Q: What is the target?

A: It is a cupin type-2 domain-containing protein from Candidatus Jidaibacter acanthamoeba, or possibly one domain of it. The binder is a 73-residue minibinder.

Q: The target sequence is: MMIVKRLENQEFKYEYGCLFRRLMPWEGTAKTSWGSGWVKLAPGEFTTPHNHSMSEIFIIISGQGTMTIGSDYTEVGKGDLIFIDANKTHHIRNTNANELLEVICIWWNN

The starting binder is: RRLLVRGRLREPTAEDRESPDYLEAARRARRRFPGYDYRARVSTDEERKLTIYLFKIKDADGNVVDYYVVPYN

Where do they meet?

A: The binder's first strand pairs with the target strand around Leu81, while its third and fourth strands cover a hydrophobic face that includes target Ile57, Ile59, Ile104 and Ile106. All structures and effects here are computed predictions, plausible but unverified by experiment. Each variant carries mutations in the binder and is compared with the parent, the best design so far.

Q: What does R1I+G7M+S43M do?

A: It is predicted to be very damaging. Binder Ile1 trades a hydrogen bond to target Thr74 for packing on Asp72 through Thr74, Met7 keeps its backbone pairing, and Met43 reaches target Leu81 and Phe83. But binder Leu4 loses target Asp72 and Tyr73, and binder Arg6 loses its backbone bond to Leu81. The added packing may come at the expense of strand pairing.

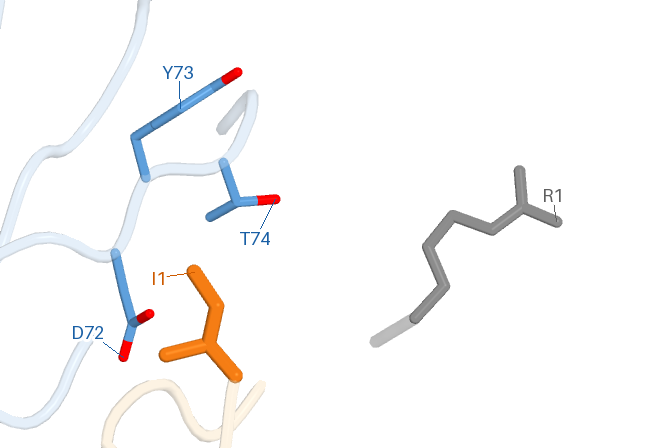
R1I near target Asp72, Tyr73 and Thr74, with the old binder overlaid on the new pose, the old side chain gray, the new orange and target residues blue. These views use one predicted model apiece and draw its polar contacts as dashes; some don't hold up in repeat predictions, and the text doesn't count them.

Q: And L9H+V69Y?

A: Predicted affinity is much lower, and the model cannot place the binder reliably. In the parent, binder Leu9 and Val69 rest on target Ile59 and Ile106, respectively. Larger, more polar rings may fit poorly against these isoleucines.

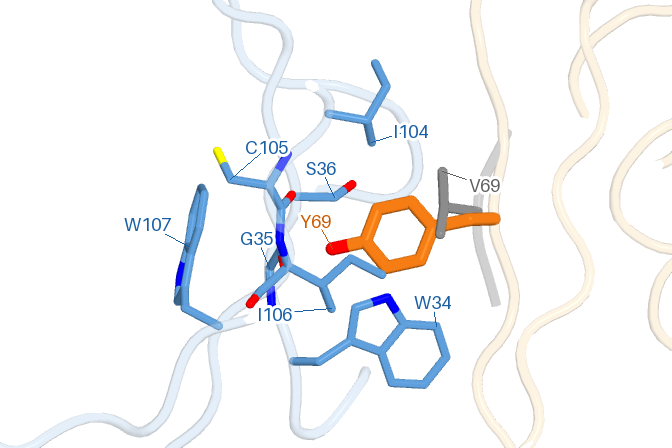
V69Y overlaid on the parent's pose, near target Trp34, Ile104 and Ile106.

Q: How does R6W+L50W fare?

A: It is predicted to be tolerated, with no clear gain, so the parent stays. Binder Trp6 keeps the backbone bond to target Leu81 and touches Ile82 as well as Phe83. Binder position 50 exchanges target Ile57 for Trp108. Both sites seem to have room for bulk.

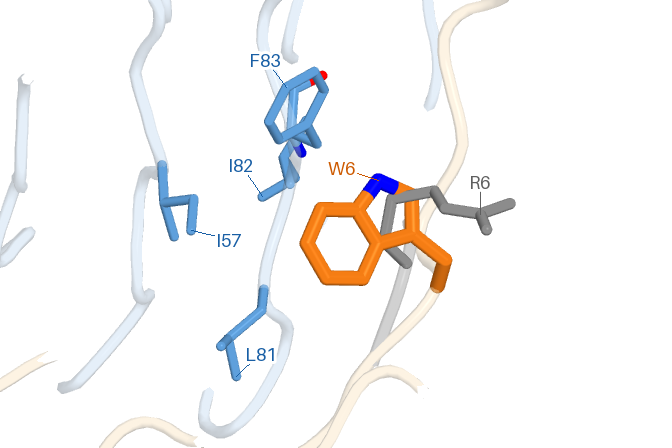
R6W beside target Leu81, Ile82 and Phe83.

Q: What about L9F+R28T+S43D?

A: This variant is far less likely to bind, by the model, and docks differently. Binder Phe9 gives up target Ile59 and the backbone bond to Gly79, landing on target Pro43. Binder Thr28 and Asp43, at previously marginal positions, make no lasting contact.

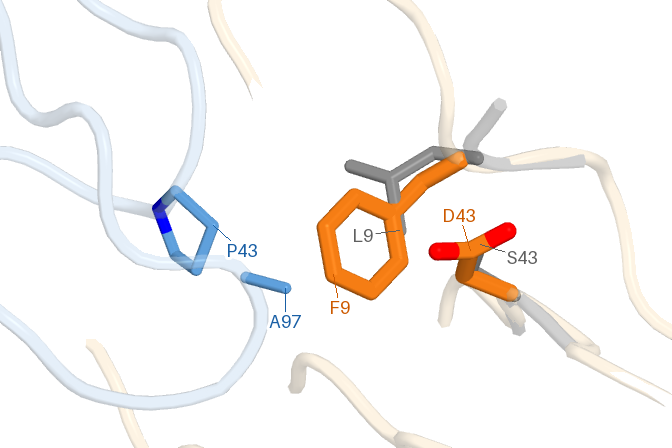
L9F and S43D, with the old binder overlaid on the new pose and target Pro43 and Ala97 drawn.

Q: What happens with F33Y+L54K?

A: It is expected to reduce affinity sharply, and no dependable pose emerges. Binder Phe33 only grazes target Met24, whereas binder Leu54 lies against target Ile59 and Ile104. Burying a charged lysine there is the likelier problem.

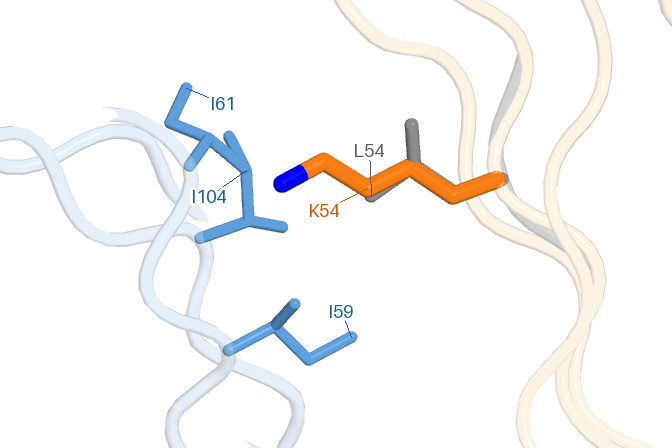
L54K overlaid on the parent's pose, near target Ile59, Ile61 and Ile104.

Q: And R1N+R28A+D66M?

A: Predicted affinity is about unchanged, and the parent is kept. Binder Asn1 preserves the backbone bond to target Thr74, and Ala28 gives up only a faint touch on target Trp34. Binder position 66 swaps a salt bridge with target Arg21 for packing on target Leu7, Leu23 and Trp26, perhaps an even trade.

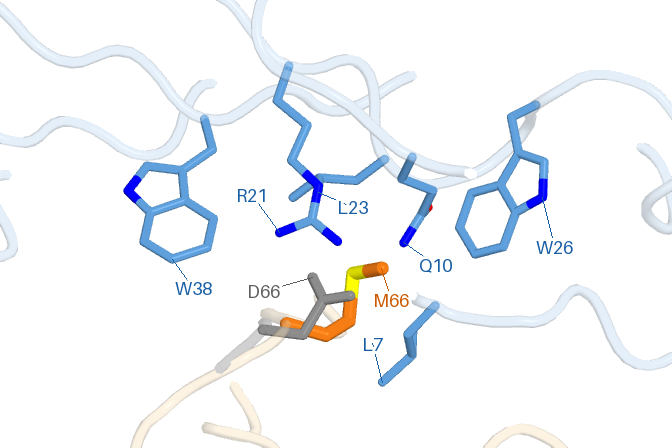
D66M among target Leu7, Arg21, Leu23 and Trp26.

Q: What is the effect of L4I+L9H?

A: The pair is predicted to be severely damaging, leaving the binder's placement uncertain. Binder Leu4 normally covers target Ile69 and Asp72 through Thr74, and isoleucine branches closer to the backbone, which could alter that fit. Histidine again replaces the leucine on target Ile59, so either mutation could be responsible.

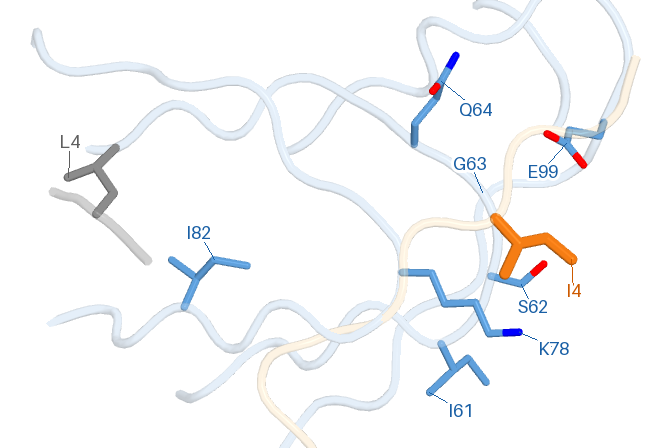
L4I overlaid on the parent's pose, with target Ile61, Lys78 and Ile82 drawn.

Q: How about R2D+L9R?

A: By the model, binding is much less likely, with no convincing arrangement of the chains. Binder Arg2 hardly meets target Thr74 in the parent. Position 9 seems the stronger suspect, since arginine brings a charge to where leucine covers target Ile59.

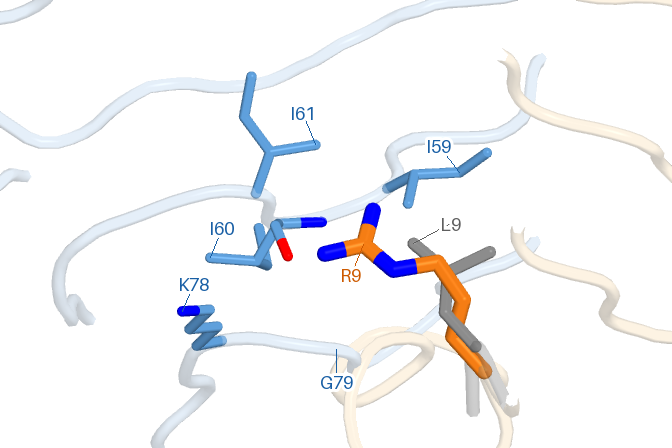
L9R overlaid on the parent's pose, near target Ile59, Lys78 and Gly79.

Q: What does L4F+R8Q do?

A: It is expected to enhance affinity and becomes the parent. Binder Phe4 covers the same target patch as leucine and adds a backbone hydrogen bond with target Phe83, so the ring may seat this loop where it extends the strand pairing. Binder Gln8 replaces arginine's salt bridge to target Asp80 with a hydrogen bond and drops the bond to Lys78. Binder Arg2 now reaches the backbone of target Glu75.

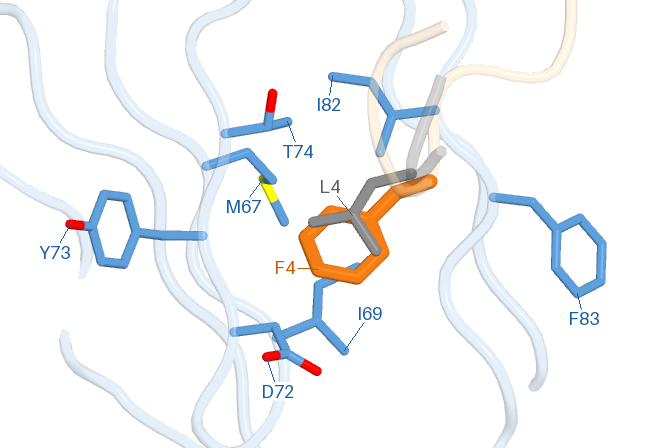
L4F beside target Ile69, Tyr73, Thr74 and Phe83.

Q: And L3I+L9F on that parent?

A: Predicted affinity is far lower, and the pose is unresolved. In the parent, binder Leu3 rests on target Asp72 and Thr74, while Leu9 both packs on target Ile59 and bonds to the Gly79 backbone. Phenylalanine is also hydrophobic, so if position 9 is responsible, shape probably matters too.

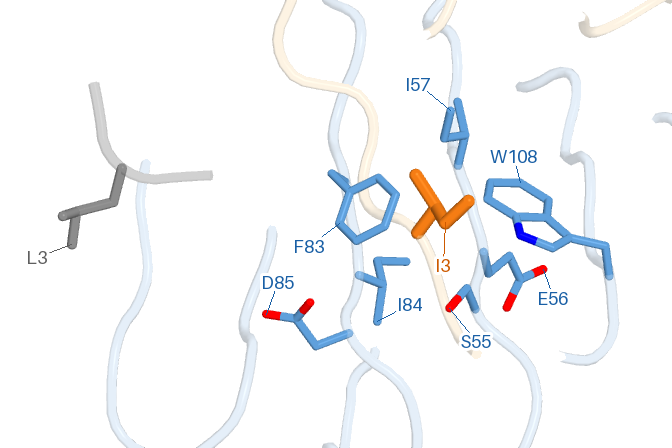
L3I overlaid on the parent's pose, with target Ile57, Phe83 and Trp108 drawn.

Q: What about F4L+G7P+P71V?

A: These are predicted to be highly damaging. Binder Leu4 loses the patch around target Tyr73 and the bond to Phe83. Binder Pro7 loses the pairing with target Leu81, as might be expected for a residue with no backbone amide hydrogen to donate. Binder Val71 still touches target Trp34, which suggests the trouble lies near the first strand.

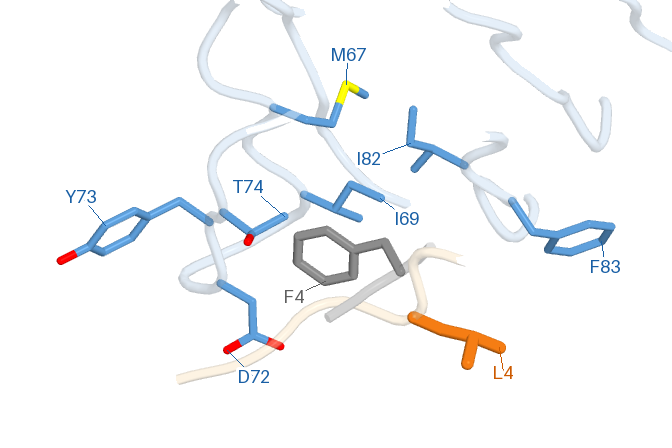
F4L with target Ile69, Tyr73, Thr74 and Phe83.

Q: How does L3A+L54V+P71L fare?

A: A large reduction in affinity is expected. Binder Ala3 no longer holds the target, and the shorter Val54 loses target Ile104 and scarcely reaches Ile59. Binder Leu71 adds target Trp108 to Trp34, but that apparently cannot offset thinner packing on the isoleucines.

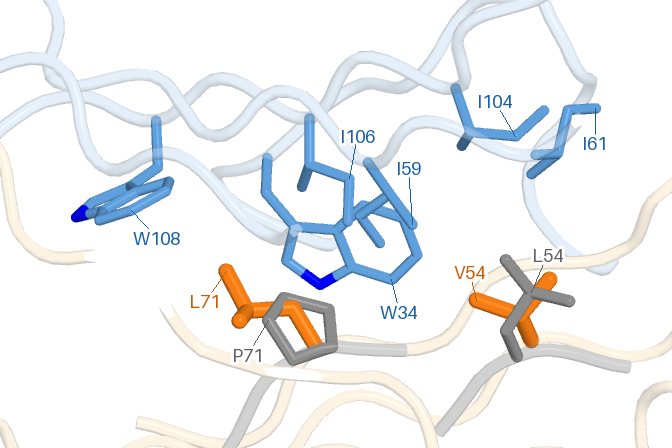
P71L and L54V, with target Trp34, Ile59, Ile104 and Trp108.

Q: And F4L+R32K+I52V?

A: This variant is less likely to bind, by the model, and its pose shifts. Binder Leu4 moves onto target Asp80, leaving the Tyr73 patch and the Phe83 bond. Binder Val52 loses target Ile57, while Lys32 keeps target Met24. Smaller side chains at positions 4 and 52 may loosen the fit.

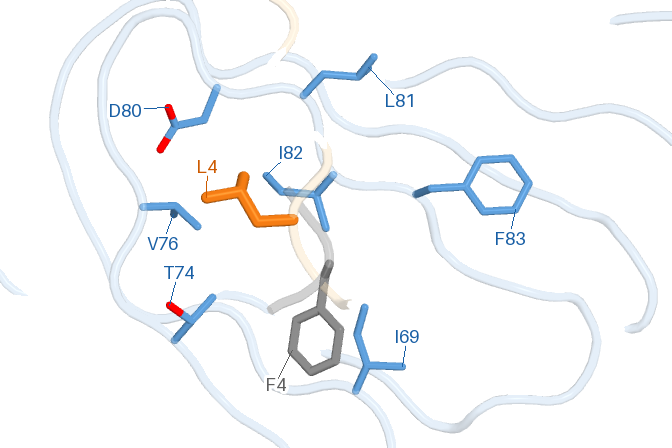
F4L with target Ile69, Thr74, Asp80 and Phe83.

Q: What happens with R6K+R32W+R48H?

A: The combination is predicted to be advantageous and is carried forward as the parent. Binder Trp32 spreads from target Met24 onto Pro25, Thr29 and Ala30, a loop surface that may suit a broad ring. Binder Lys6 keeps the backbone bond to target Leu81, and His48 stays on target Phe83 without arginine's salt bridge to Asp85. No single mutation can be credited.

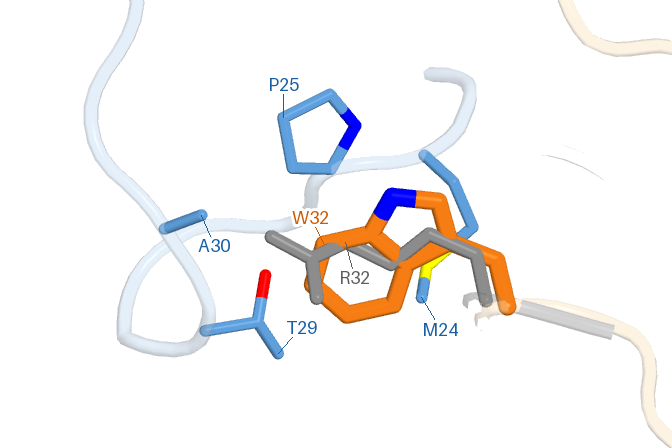
R32W against target Met24, Pro25, Thr29 and Ala30.

Q: What does L3A+L9F+P71F do?

A: It is expected to reduce affinity greatly. Binder Phe71 gains a backbone bond to target Trp34 and packing on Ile57 and Trp108. However, binder Ala3 leaves target Asp72, and Phe9, though still on target Ile59, loses the Gly79 bond. Binder Ile52 and Leu54 both lose Ile59, so the larger rings may be lifting the sheet.

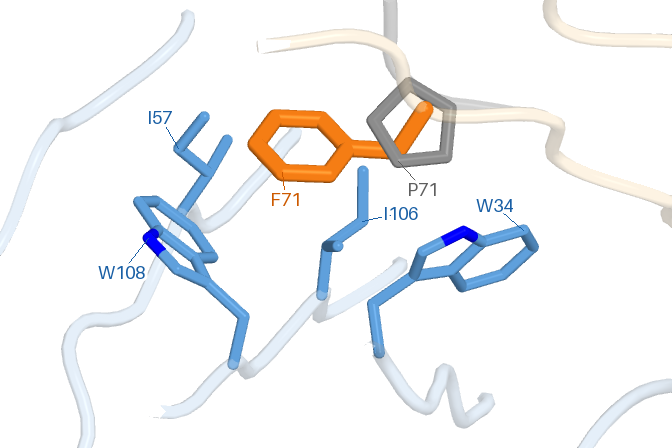
P71F among target Trp34, Ile57, Ile106 and Trp108.

Q: And H48Y+P71F?

A: Predicted affinity is lower. Binder Phe71 again bonds to target Trp34 and reaches Trp108, but Tyr48 leaves target Phe83. Binder Leu54 also loses target Ile59, and binder Val69 loses target Ile104. Extra contact at the edge seems to cost packing in the middle.

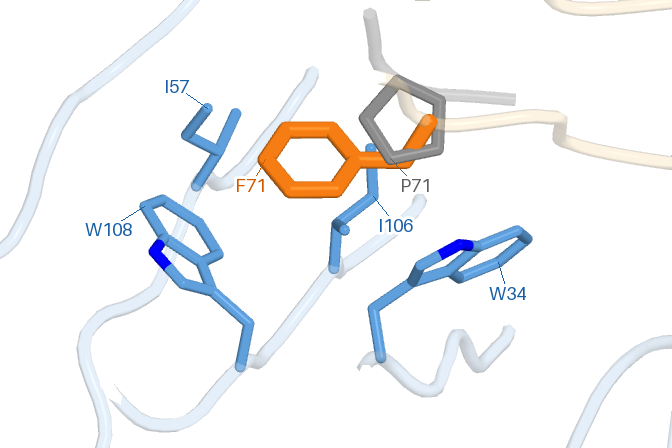
P71F with target Trp34, Ile57, Ile106 and Trp108.

Q: How about K6R+Q8R+W32A?

A: This is predicted to be tolerated, without displacing the parent. Binder Arg6 keeps the pairing with target Leu81, and Arg8 regains the salt bridge to target Asp80 and the bond to Lys78. Binder Ala32 touches only target Met24. Either the polar gains balance the lost packing, or Trp32 contributes less than its contacts suggest.

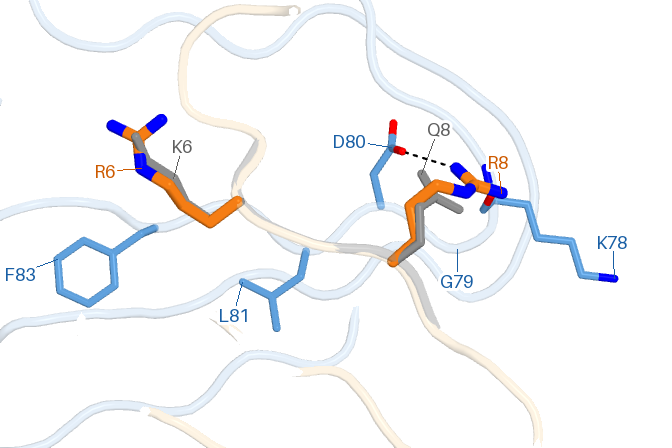
Q8R and K6R along target Lys78, Gly79, Asp80 and Leu81.

Q: What is the effect of L54I+Y67H?

A: The model makes this variant much less likely to bind. Binder Ile54 keeps target Ile59 but loses Ile61 and Ile104, and binder Leu9 slips off Ile59. Binder His67 retains tyrosine's partners, target Leu23, Trp38, Ile61 and Ile104, though a smaller, more polar ring may cover them less well.

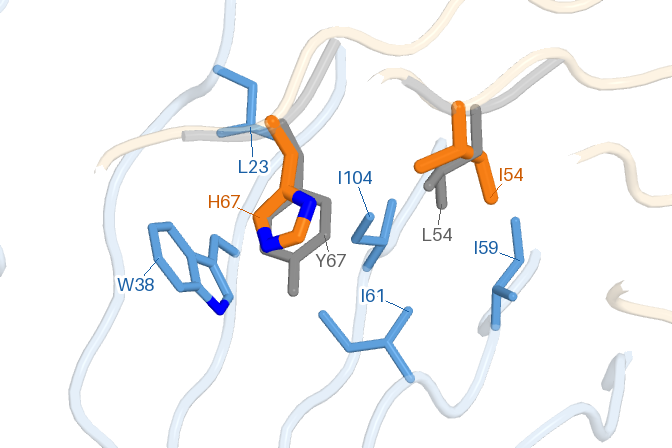
Y67H and L54I among target Trp38, Ile59, Ile61 and Ile104.

Q: And F4A+L9Y+H48N?

A: It is predicted to be very damaging, with no trustworthy pose. Binder Ala4 lacks the ring that covers target Met67, Ile69 and Tyr73, Tyr9 brings bulk to the site on target Ile59, and Asn48 replaces the ring on target Phe83. Their separate effects cannot be told apart.

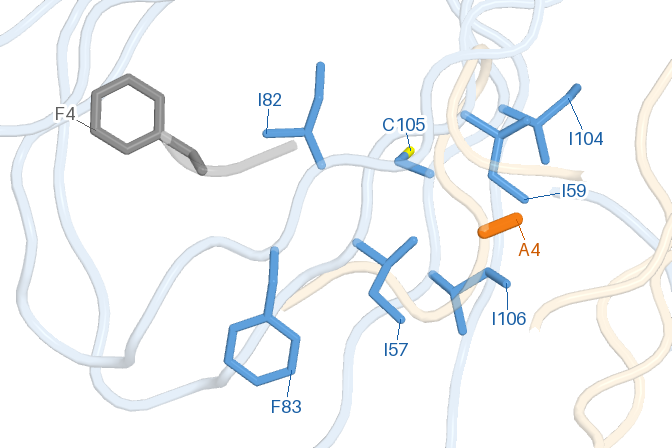
F4A overlaid on the parent's pose, with target Ile57, Ile82 and Phe83 drawn.

Q: Which design is best overall?

A: The starting binder with L4F+R6K+R8Q+R32W+R48H has higher predicted affinity than the start and a confidently modelled interface. Its sequence is: RRLFVKGQLREPTAEDRESPDYLEAARRARRWFPGYDYRARVSTDEEHKLTIYLFKIKDADGNVVDYYVVPYN

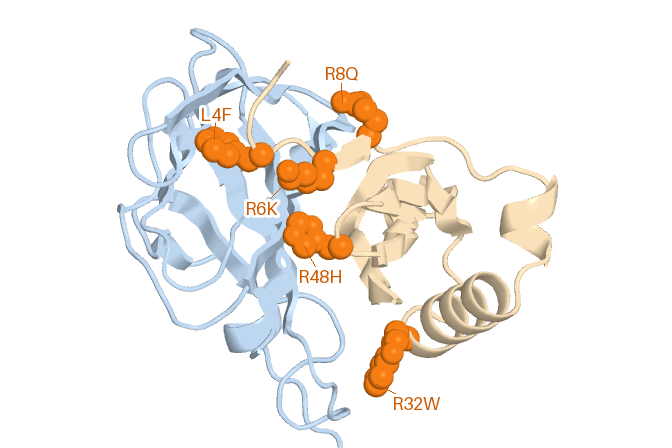
The final complex, with the target pale blue, the binder pale orange and side chains that differ from the start as orange spheres.

Q: What does this target want from a binder?

A: The predictions favor backbone pairing with target Gly79, Leu81 and Phe83, next to closely fitted hydrophobic packing. At binder position 4 they favor phenylalanine over smaller residues, covering the patch around target Ile69 and Tyr73. At binder positions 9 and 54 they favor leucine against target Ile59. Every variant replacing either leucine has much lower predicted affinity, although each carries other mutations too.

The favored design also keeps binder Gly7 in the paired strand, Ile52 and Val69 on the target's isoleucines, Tyr67 against target Trp38, and a compact Pro71 beside target Trp34. Binder positions 6, 8, 32, 50 and 66 appear more permissive. The predictions argue against charge on the isoleucine face, proline in the paired strand, and bulk at the edge that disturbs the central packing.